# Shaping a minibinder against a Bacteroides DUF4369 protein

The starting design was an 88-residue helical minibinder that laid its first and third helices against a DUF4369 domain-containing protein from Bacteroides.

Target sequence: MNEIEWKSVPGYSNYQLNMATLSVRNLSTNKNLVLRKGMVQLIGKNGNISINIPRLLFCVSKGVDPRRVPRNIIVVLENGHPVAYDRSSYMSGKIKSVYHEKTNQNPLESYTNARNFIDNIISAMESGDYTTVVKSLYGYRDKLIGRIMKNGVMRNENEAVELASAAIERTVSNIVSGVPVFFPFQYMYGVAKGISMDVHRAEKATRDFIRSNPNYKSYEKRDII

Starting binder sequence: DVLAEAVARIQGLMTDDPRESAENARELITFVFENADELTRRELLDVLQMMRGFIGLLALEYPDNEEVQEVYRDFMEAFDRKIAELRR

Predicted complex (target, then binder):
Amino acid sequence: MNEIEWKSVPGYSNYQLNMATLSVRNLSTNKNLVLRKGMVQLIGKNGNISINIPRLLFCVSKGVDPRRVPRNIIVVLENGHPVAYDRSSYMSGKIKSVYHEKTNQNPLESYTNARNFIDNIISAMESGDYTTVVKSLYGYRDKLIGRIMKNGVMRNENEAVELASAAIERTVSNIVSGVPVFFPFQYMYGVAKGISMDVHRAEKATRDFIRSNPNYKSYEKRDII
Amino acid sequence: DVLAEAVARIQGLMTDDPRESAENARELITFVFENADELTRRELLDVLQMMRGFIGLLALEYPDNEEVQEVYRDFMEAFDRKIAELRR
Repeated sequence: MNEIEWKSVPGYSNYQLNMATLSVRNLSTNKNLVLRKGMVQLIGKNGNISINIPRLLFCVSKGVDPRRVPRNIIVVLENGHPVAYDRSSYMSGKIKSVYHEKTNQNPLESYTNARNFIDNIISAMESGDYTTVVKSLYGYRDKLIGRIMKNGVMRNENEAVELASAAIERTVSNIVSGVPVFFPFQYMYGVAKGISMDVHRAEKATRDFIRSNPNYKSYEKRDII
Repeated sequence: DVLAEAVARIQGLMTDDPRESAENARELITFVFENADELTRRELLDVLQMMRGFIGLLALEYPDNEEVQEVYRDFMEAFDRKIAELRR
């Protein structure tokens, strides 16, 4: 075993990280830790922490106690190397996808807008005004169709229109059932992707059945000769 | 600002990679629950409900992904416990 590849975790000397395999071991038990939910738990005199592997690798590589890494830092692996970002800047960059429209990115303004949207929806539902709920969500229809096509969820415009409508209808149903939807556009896009994945799974199952049963014929409308 | 950071992380939670999205969700869960006392009761309830919406969508989108499903179950357990505490 190559002991050079094992480095102690700063502030948690009973634990080591293998710099080649990214395994974490407990020196007291000589056992590798099992990742639970992508994280390992380190127990020490300075307190217990749960930490993901990219963040742990950053700490070991830099000689930094994991508890001293500021909460606003996110670590990701880029080409196998841990790279630290300011989390707000990193998240803003991911929100700025080619499809993402120009918006005011002040998170407190986003919170206020989201809360106002929810309050308006609740008020409408308490008065039995489900038309306002539907109108509010269908205001996003064109943007949703555009996002669906831009990201390749559907390549046919007619299919993208149908998927967007289904996603909006499902979201209306969820709201009426009591699901709080704070960011309706992003939520409806998530619903659209979920519906699309169900369709792909059903289509794959049909293709696999046909391939396994070469004499199978699907029923089709036929022209009258 | 805990509220601003939580909202920013929520808005960036879902990516095209289910593994990255699950890690984002796990880090968000840790951040919010470790800093819950920095939020007003209303702010915390709103943040938890936002998280439930998007983590629920993630779980719905990737029903066969073990990492996503574990994050969802862990969040819902913590969510239910925290809501009960807030309503006492």

All structures and binding outcomes described here were predicted by computer, and none was measured.

On binder helix 1, Leu3, Ala4, Val7 and Ala8 covered target Pro107, Leu108 and Tyr111. From helix 3, Asp46, Met50 and Phe54 met an aromatic patch formed by target Tyr111, Phe182 and Phe183, while Leu57 lay against target Tyr187, Gly190 and Val191. Binder Asp16 and Glu61 formed salt bridges with target Lys193. Each mutant was made from the best design so far, called the parent, and compared with it.

## The aromatic patch and its surroundings

The mutation Gln11→Ala shortened a binder side chain that rested on target Phe183, at a position with a backbone hydrogen bond to target Gln186. Predicted affinity decreased sharply. The mutant could not be placed reliably on the target, perhaps because a methyl group left too much space beside the aromatic ring.

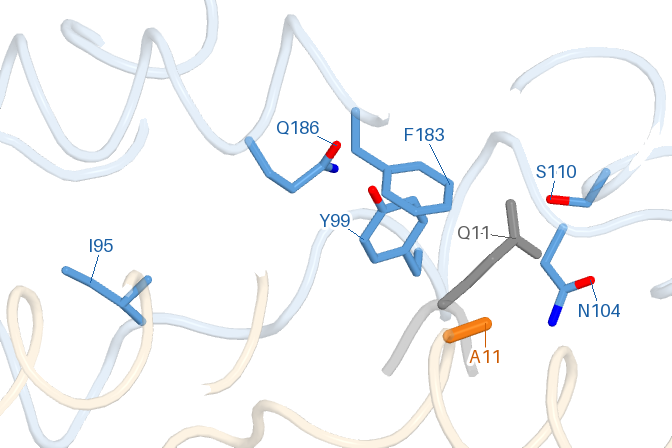
Gln11→Ala, with the old side chain in gray, the new one in orange and target residues, including Phe183 and Gln186, in blue. Each close-up shows one of several predicted models, with close polar atoms joined by dashes; only those that persist from model to model count as bonds in the text.

Glu27→Asp trimmed a helix 2 residue that had no stable contact with the target. The mutation was predicted to be neutral. Aspartate found no partner either, and although the binder shifted and lost the salt bridge from Asp16 to target Lys193, there was no evident cost. The parent was kept.

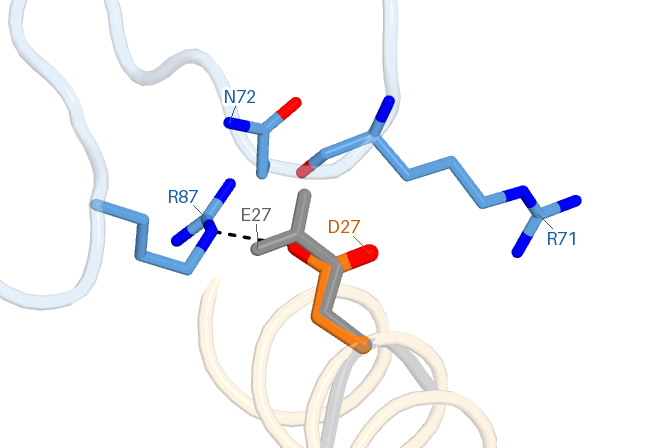
Glu27→Asp near target Arg71, Asn72 and Arg87, with the parent superimposed on the mutant's pose.

Tyr62→Glu put an acid in a binder loop where tyrosine had only grazed target Lys193. Predicted binding was essentially unchanged, and the mutation was not retained. The glutamate made no lasting contact despite its complementary charge, though binder Arg42 paired with target Asp119 in the altered pose.

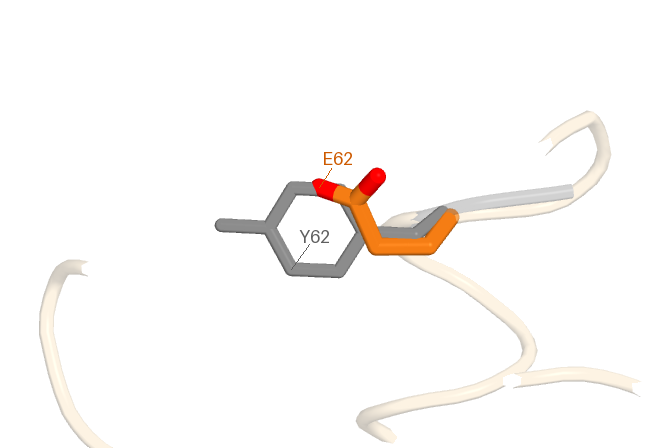
Tyr62→Glu, with the parent superimposed on the mutant's pose and no target residue near enough to show.

The next mutant combined Glu27→Asn, Asp46→Ile and Pro63→Trp. Glu27 had no steady partner, Asp46 hydrogen-bonded to target Tyr111 and packed against it and Phe182, and Pro63 touched target Arg201. This mutant came out far behind in the prediction, with no dependable pose. Isoleucine cannot accept the tyrosine's hydrogen bond, a plausible cause that could not be separated from the other changes.

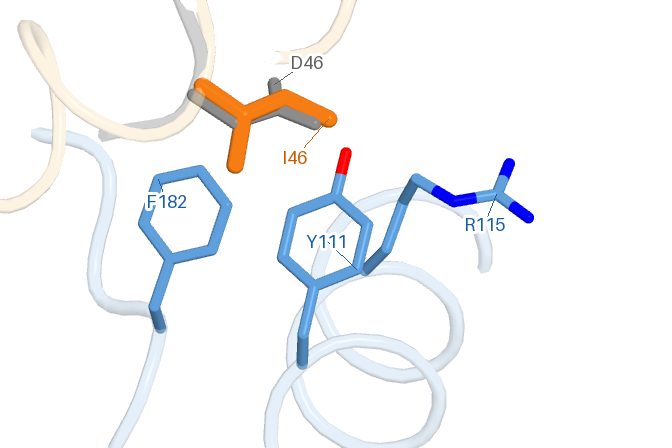
Asp46→Ile, placed on the parent's pose beside target Tyr111, Arg115 and Phe182.

Gln11→Leu replaced the glutamine that contacted target Phe183 and Gln186. Predicted affinity increased, and the mutant became the parent. Leucine lay against Phe183 in a shifted pose, without the hydrogen bond. Together with the alanine result, this suggested that the position needed enough bulk to cover the ring, and that nonpolar bulk served better than an amide.

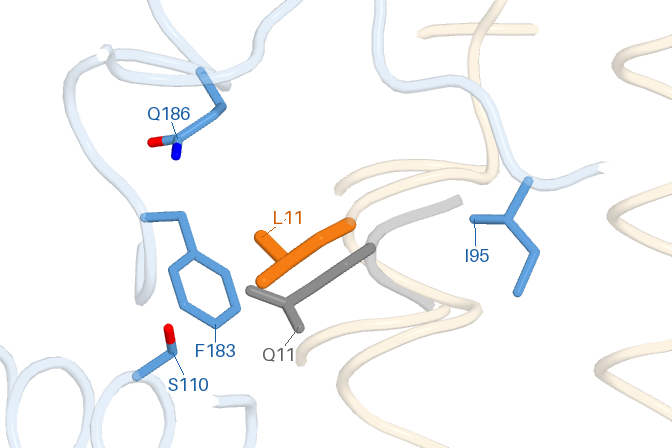
Gln11→Leu among target Ile95, Ser110, Phe183 and Gln186.

Arg19→Glu reversed a charge on helix 2, at a site with no persistent target contact. Predicted binding stayed about the same, so the parent stood. The glutamate was also unengaged, and the loss of a hydrogen bond between binder Glu61 and target Tyr99 as the pose moved seemed to matter little.

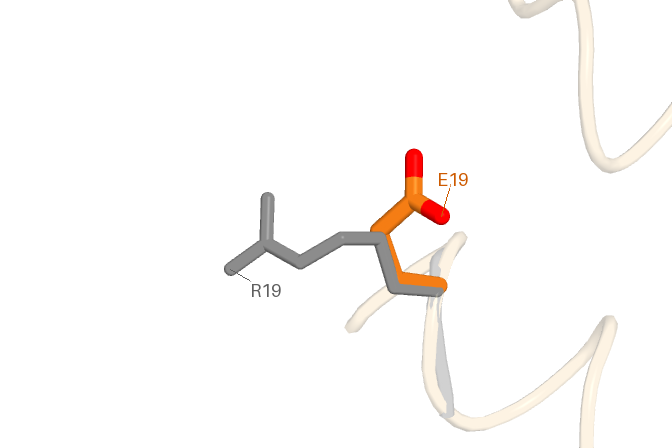
Arg19→Glu, with the parent overlaid on the mutant's pose and no target residue within drawing range.

Asn24→Asp, Asp46→Tyr and Phe54→Met were made together. Asn24 had no stable contact, Asp46 engaged target Tyr111 and Phe182 and in this parent formed a salt bridge with Arg115, and Phe54 lay on target Phe183 and Gln186. The combination was predicted to be strongly deleterious. No reliable complex emerged, possibly because a bulky ring replaced the acid while another ring was removed from the aromatic patch.

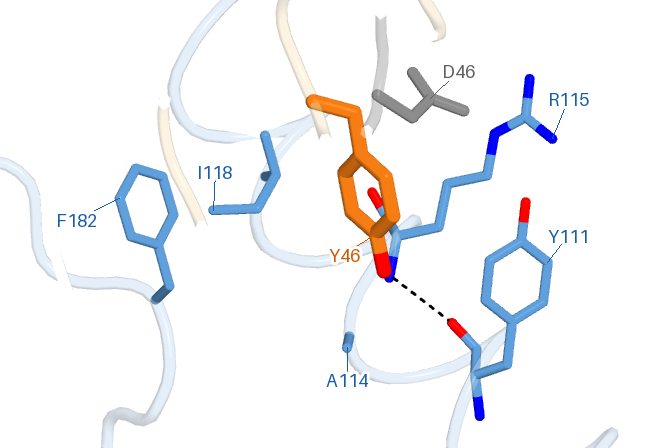
Asp46→Tyr with nearby target residues, including Tyr111, Arg115 and Phe182.

Another mutant carried Val7→Tyr, Gly53→Val and Phe54→Met. Val7 sat against target Pro107 and Tyr111, Gly53 brushed target Tyr187, and Phe54 covered target Phe183 and Gln186. Predicted binding was greatly reduced, and the binder's placement became uncertain. Enlarging two interface residues may have crowded the surface, but Phe54→Met, shared with the previous mutant, could also have been responsible.

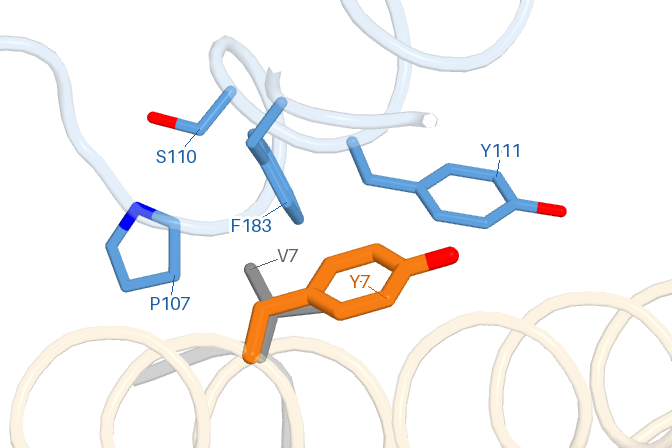
Val7→Tyr, placed on the parent's pose among target Pro107, Ser110, Tyr111 and Phe183.

## Helix 3 and the interface rim

Arg19→Glu was then combined with Arg41→Pro and Gln49→Asn. Neither arginine had a steady target contact, whereas Gln49 packed against target loop residues Pro180 and Phe182. The mutant came out ahead in the prediction, and all three mutations were carried forward.

Asn49 kept both loop contacts, Glu19 skimmed target Lys37, and Pro41 had no partner. In the new pose, binder Arg52 reached target Pro180 and Phe54 reached target Tyr187, while Glu61 exchanged target Tyr99 and Lys193 for Arg170. The shorter amide may have let helix 3 settle differently, or proline may have shaped the start of that helix. Only Arg19→Glu had been tested alone, without effect, so the credit could not be assigned.

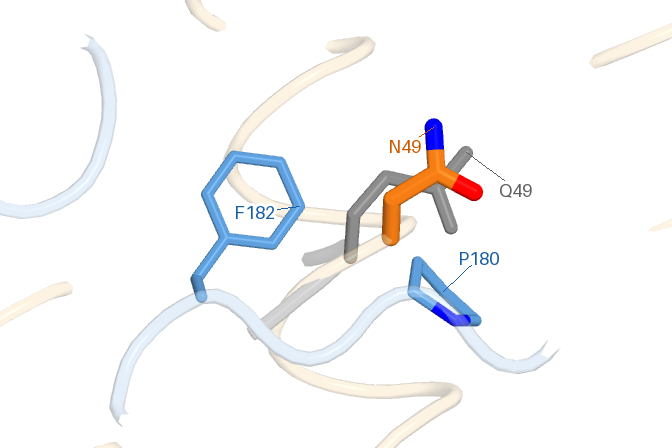
Gln49→Asn beside target Pro180 and Phe182.

Asp1→Ser, Met14→Arg and Asn65→Asp altered three binder loop residues, of which only Asp1 made even a glancing contact, with target Leu108. The set was predicted to be neutral and was not kept. Arg14 lay near the like charge of target Lys193. The binder gained contacts with target Met91, Ser92 and Ile95 but lost some with Pro180, Phe182 and Arg170, so gains and losses may have cancelled.

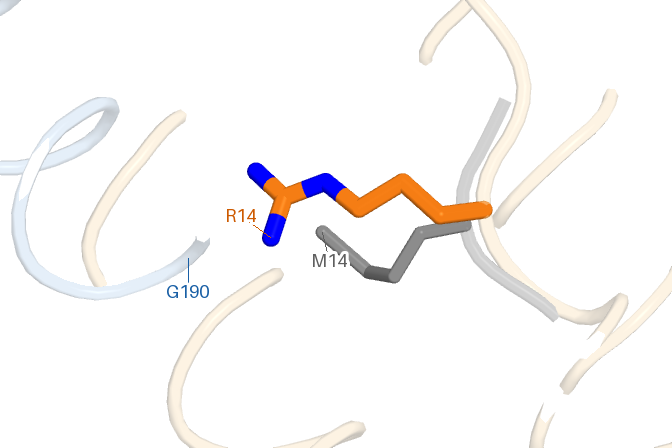
Met14→Arg near target Gly190, with the parent superimposed on the mutant's pose.

Leu45→Ile moved the branch point of a helix 3 side chain that had no regular contact with the target. Predicted binding was improved, making this mutant the parent. The pose adjusted and Ile45 packed against target Ile224, while binder Glu61 lost its salt bridge to Arg170. The new hydrophobic contact probably outweighed that charge pair.

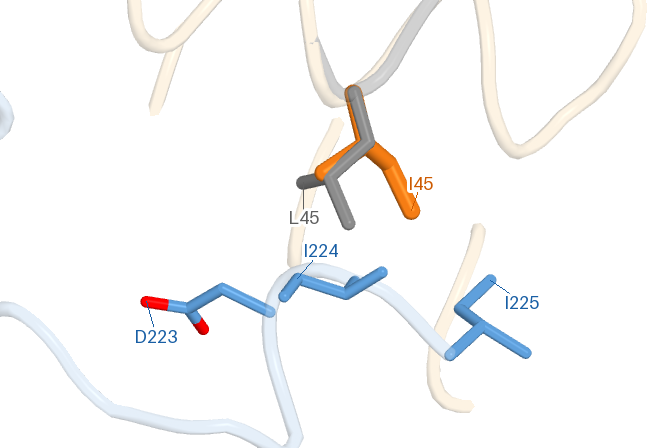
Leu45→Ile beside target Asp223, Ile224 and Ile225, with the parent overlaid on the mutant's pose.

Glu43→Asp shortened a helix 3 acid that lightly touched target Tyr111. Predicted affinity decreased. Asp43 gained a hydrogen bond to Tyr111 and a salt bridge with target Arg115, but binder Asp46 lost its own hydrogen bond to the tyrosine. The two acids apparently competed for one partner, and the added contacts did not repay the loss.

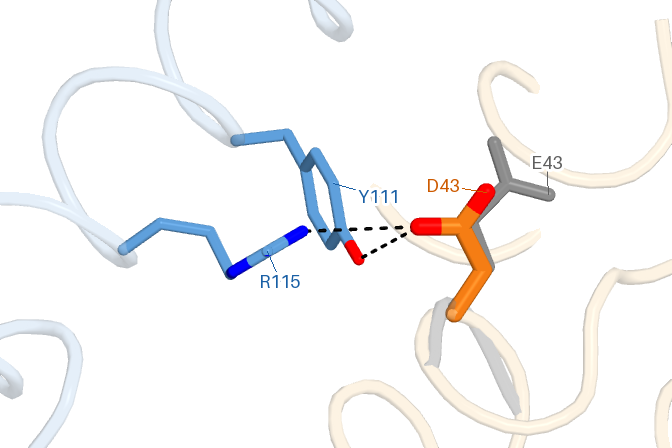
Glu43→Asp with target Tyr111 and Arg115, the parent superimposed on the mutant's pose.

## The contact faces of helices 1 and 3

Gly53→Leu added a side chain where helix 3 just met target Pro180, Tyr187 and Tyr216. In the prediction, the mutant fell far behind. Leucine packed against target Phe183, Gln186 and Tyr187, but the binder moved. Its Asp16 and Glu27 lost salt bridges to target Lys193 and Arg87, and its Arg52 left Pro180. Glycine had probably allowed a close approach that leucine obstructed.

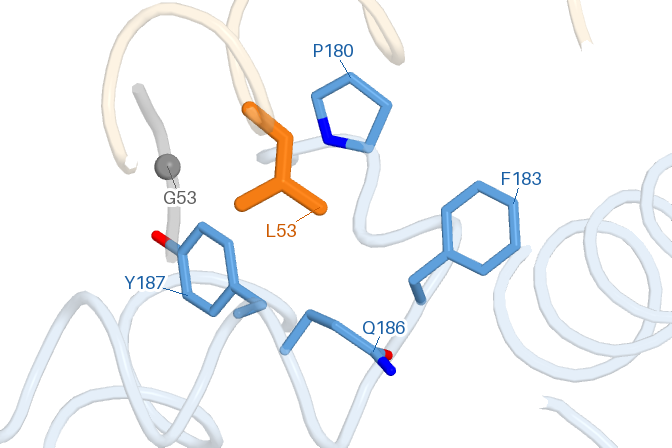
Gly53→Leu among target Pro180, Phe183, Gln186 and Tyr187.

Gly12→Asp, Met14→Ile and Asp46→Ala came as a set. Gly12 had no stable contact, Met14 grazed target Val98, and Asp46 held target Tyr111 and Phe182. A large decrease in predicted affinity followed, with no trustworthy pose. Isoleucine, tyrosine and alanine at position 46 had now all accompanied severe losses, implicating the aspartate, although none was tested alone.

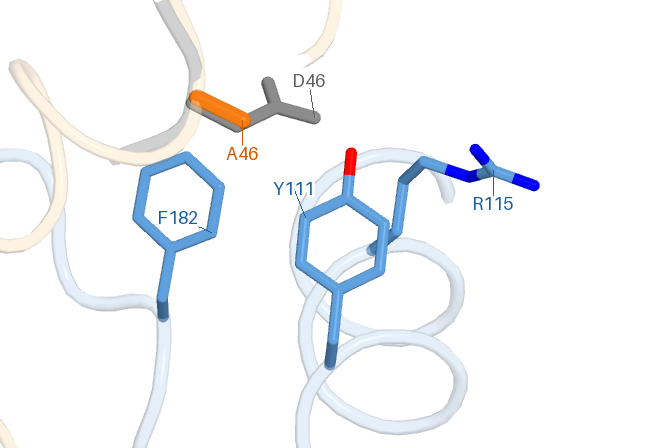
Asp46→Ala, placed on the parent's pose near target Tyr111, Arg115 and Phe182.

Asn49→Tyr exchanged the amide lying on target Pro180 and Phe182 for an aromatic ring. The mutation was predicted to be highly deleterious. Tyrosine touched the same residues, but the pose changed, separating binder Glu27, Arg52 and Glu61 from target Arg87, Pro180 and Gly194, respectively. A site that accommodated glutamine and asparagine seemed to lack room for the ring.

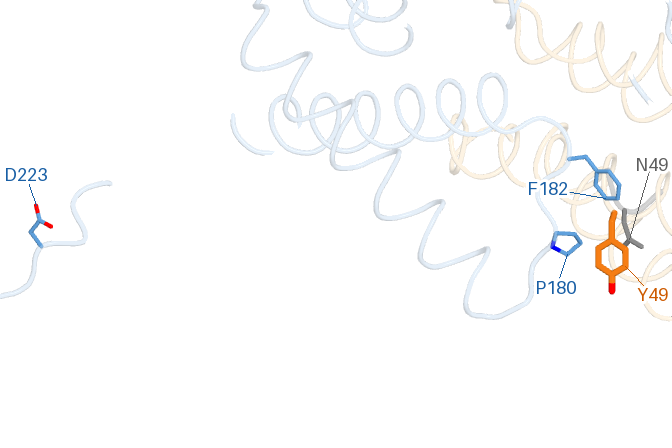
Asn49→Tyr beside target Pro180, Phe182 and Asp223.

Gly12→Ala added a methyl group at a helix 1 position with no consistent target partner. Predicted binding was reduced. Alanine made marginal contact with target Ile95, and binder Ala4 and Ala8 gained packing against target Pro107 and Tyr99. These contacts did not explain the decrease.

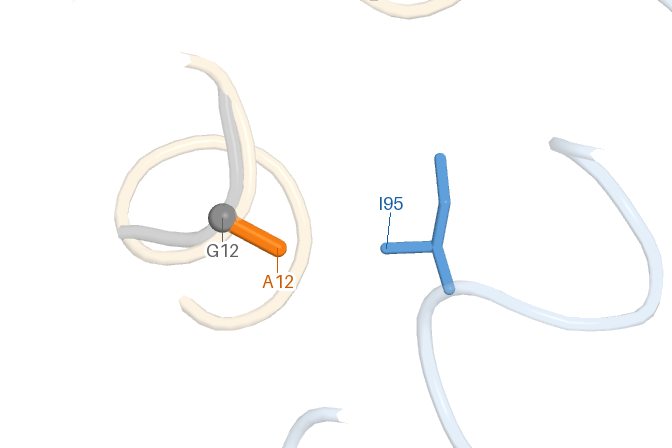
Gly12→Ala next to target Ile95.

Ile45→Glu placed a charge at the binder position that rested on target Ile224. Predicted affinity decreased steeply. Glutamate made no lasting contact, and the shifted binder lost its links to target Arg87 and Gly194 and the packing of its Arg52 on Pro180, despite gains at target Lys193 and Arg201. Since leucine had also failed to engage Ile224, the site appeared to require both nonpolar character and a suitable shape.

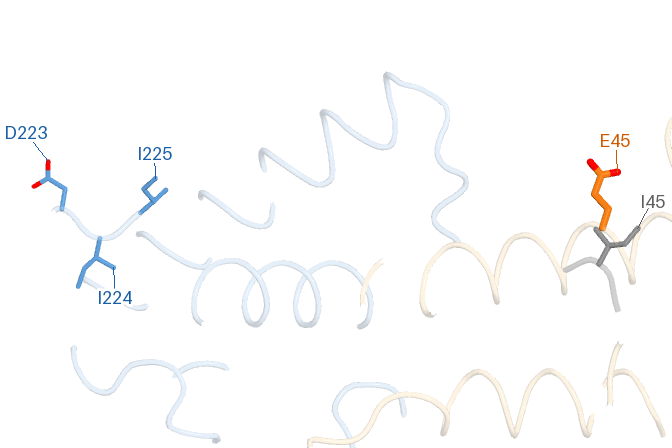
Ile45→Glu beside target Asp223, Ile224 and Ile225.

## The assembled interface

The best design carried Gln11→Leu, Arg19→Glu, Arg41→Pro, Leu45→Ile and Gln49→Asn, and came out far ahead of the starting design in the prediction.

Final binder sequence: DVLAEAVARILGLMTDDPEESAENARELITFVFENADELTPRELIDVLNMMRGFIGLLALEYPDNEEVQEVYRDFMEAFDRKIAELRR

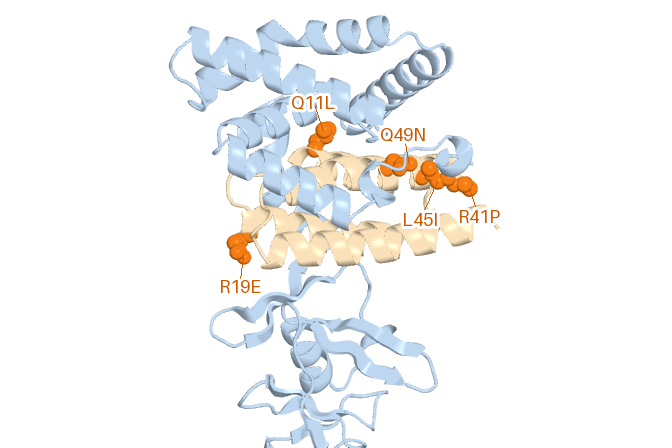
The final complex, with the target in pale blue, the binder in pale orange and side chains that differ from the start as orange spheres.

The predictions favored a binder that covered target Tyr111, Phe182 and Phe183 with nonpolar side chains, here Leu3, Val7, Leu11, Met50 and Phe54, and offered Tyr111 a hydrogen bond from Asp46. Single mutations gave the clearest support to leucine at binder position 11, isoleucine at 45 against target Ile224, a compact side chain at 49 and glycine at 53. The evidence for Asp46, Val7 and Phe54 was indirect. The final model also showed binder Arg52 hydrogen-bonding to the backbone of target Asn215, Tyr216 and Ser218, and binder Ala59, Leu60 and Tyr72 surrounding target Phe209, though these positions were never mutated.

The predictions disfavored large side chains at binder positions 49 and 53, alanine at 11 or 12, an acid at 45, and an aspartate at 43 that could compete with Asp46. Charge changes at the periphery made little difference, and extra contacts did not improve predicted binding when they came at the expense of the fit along helix 3.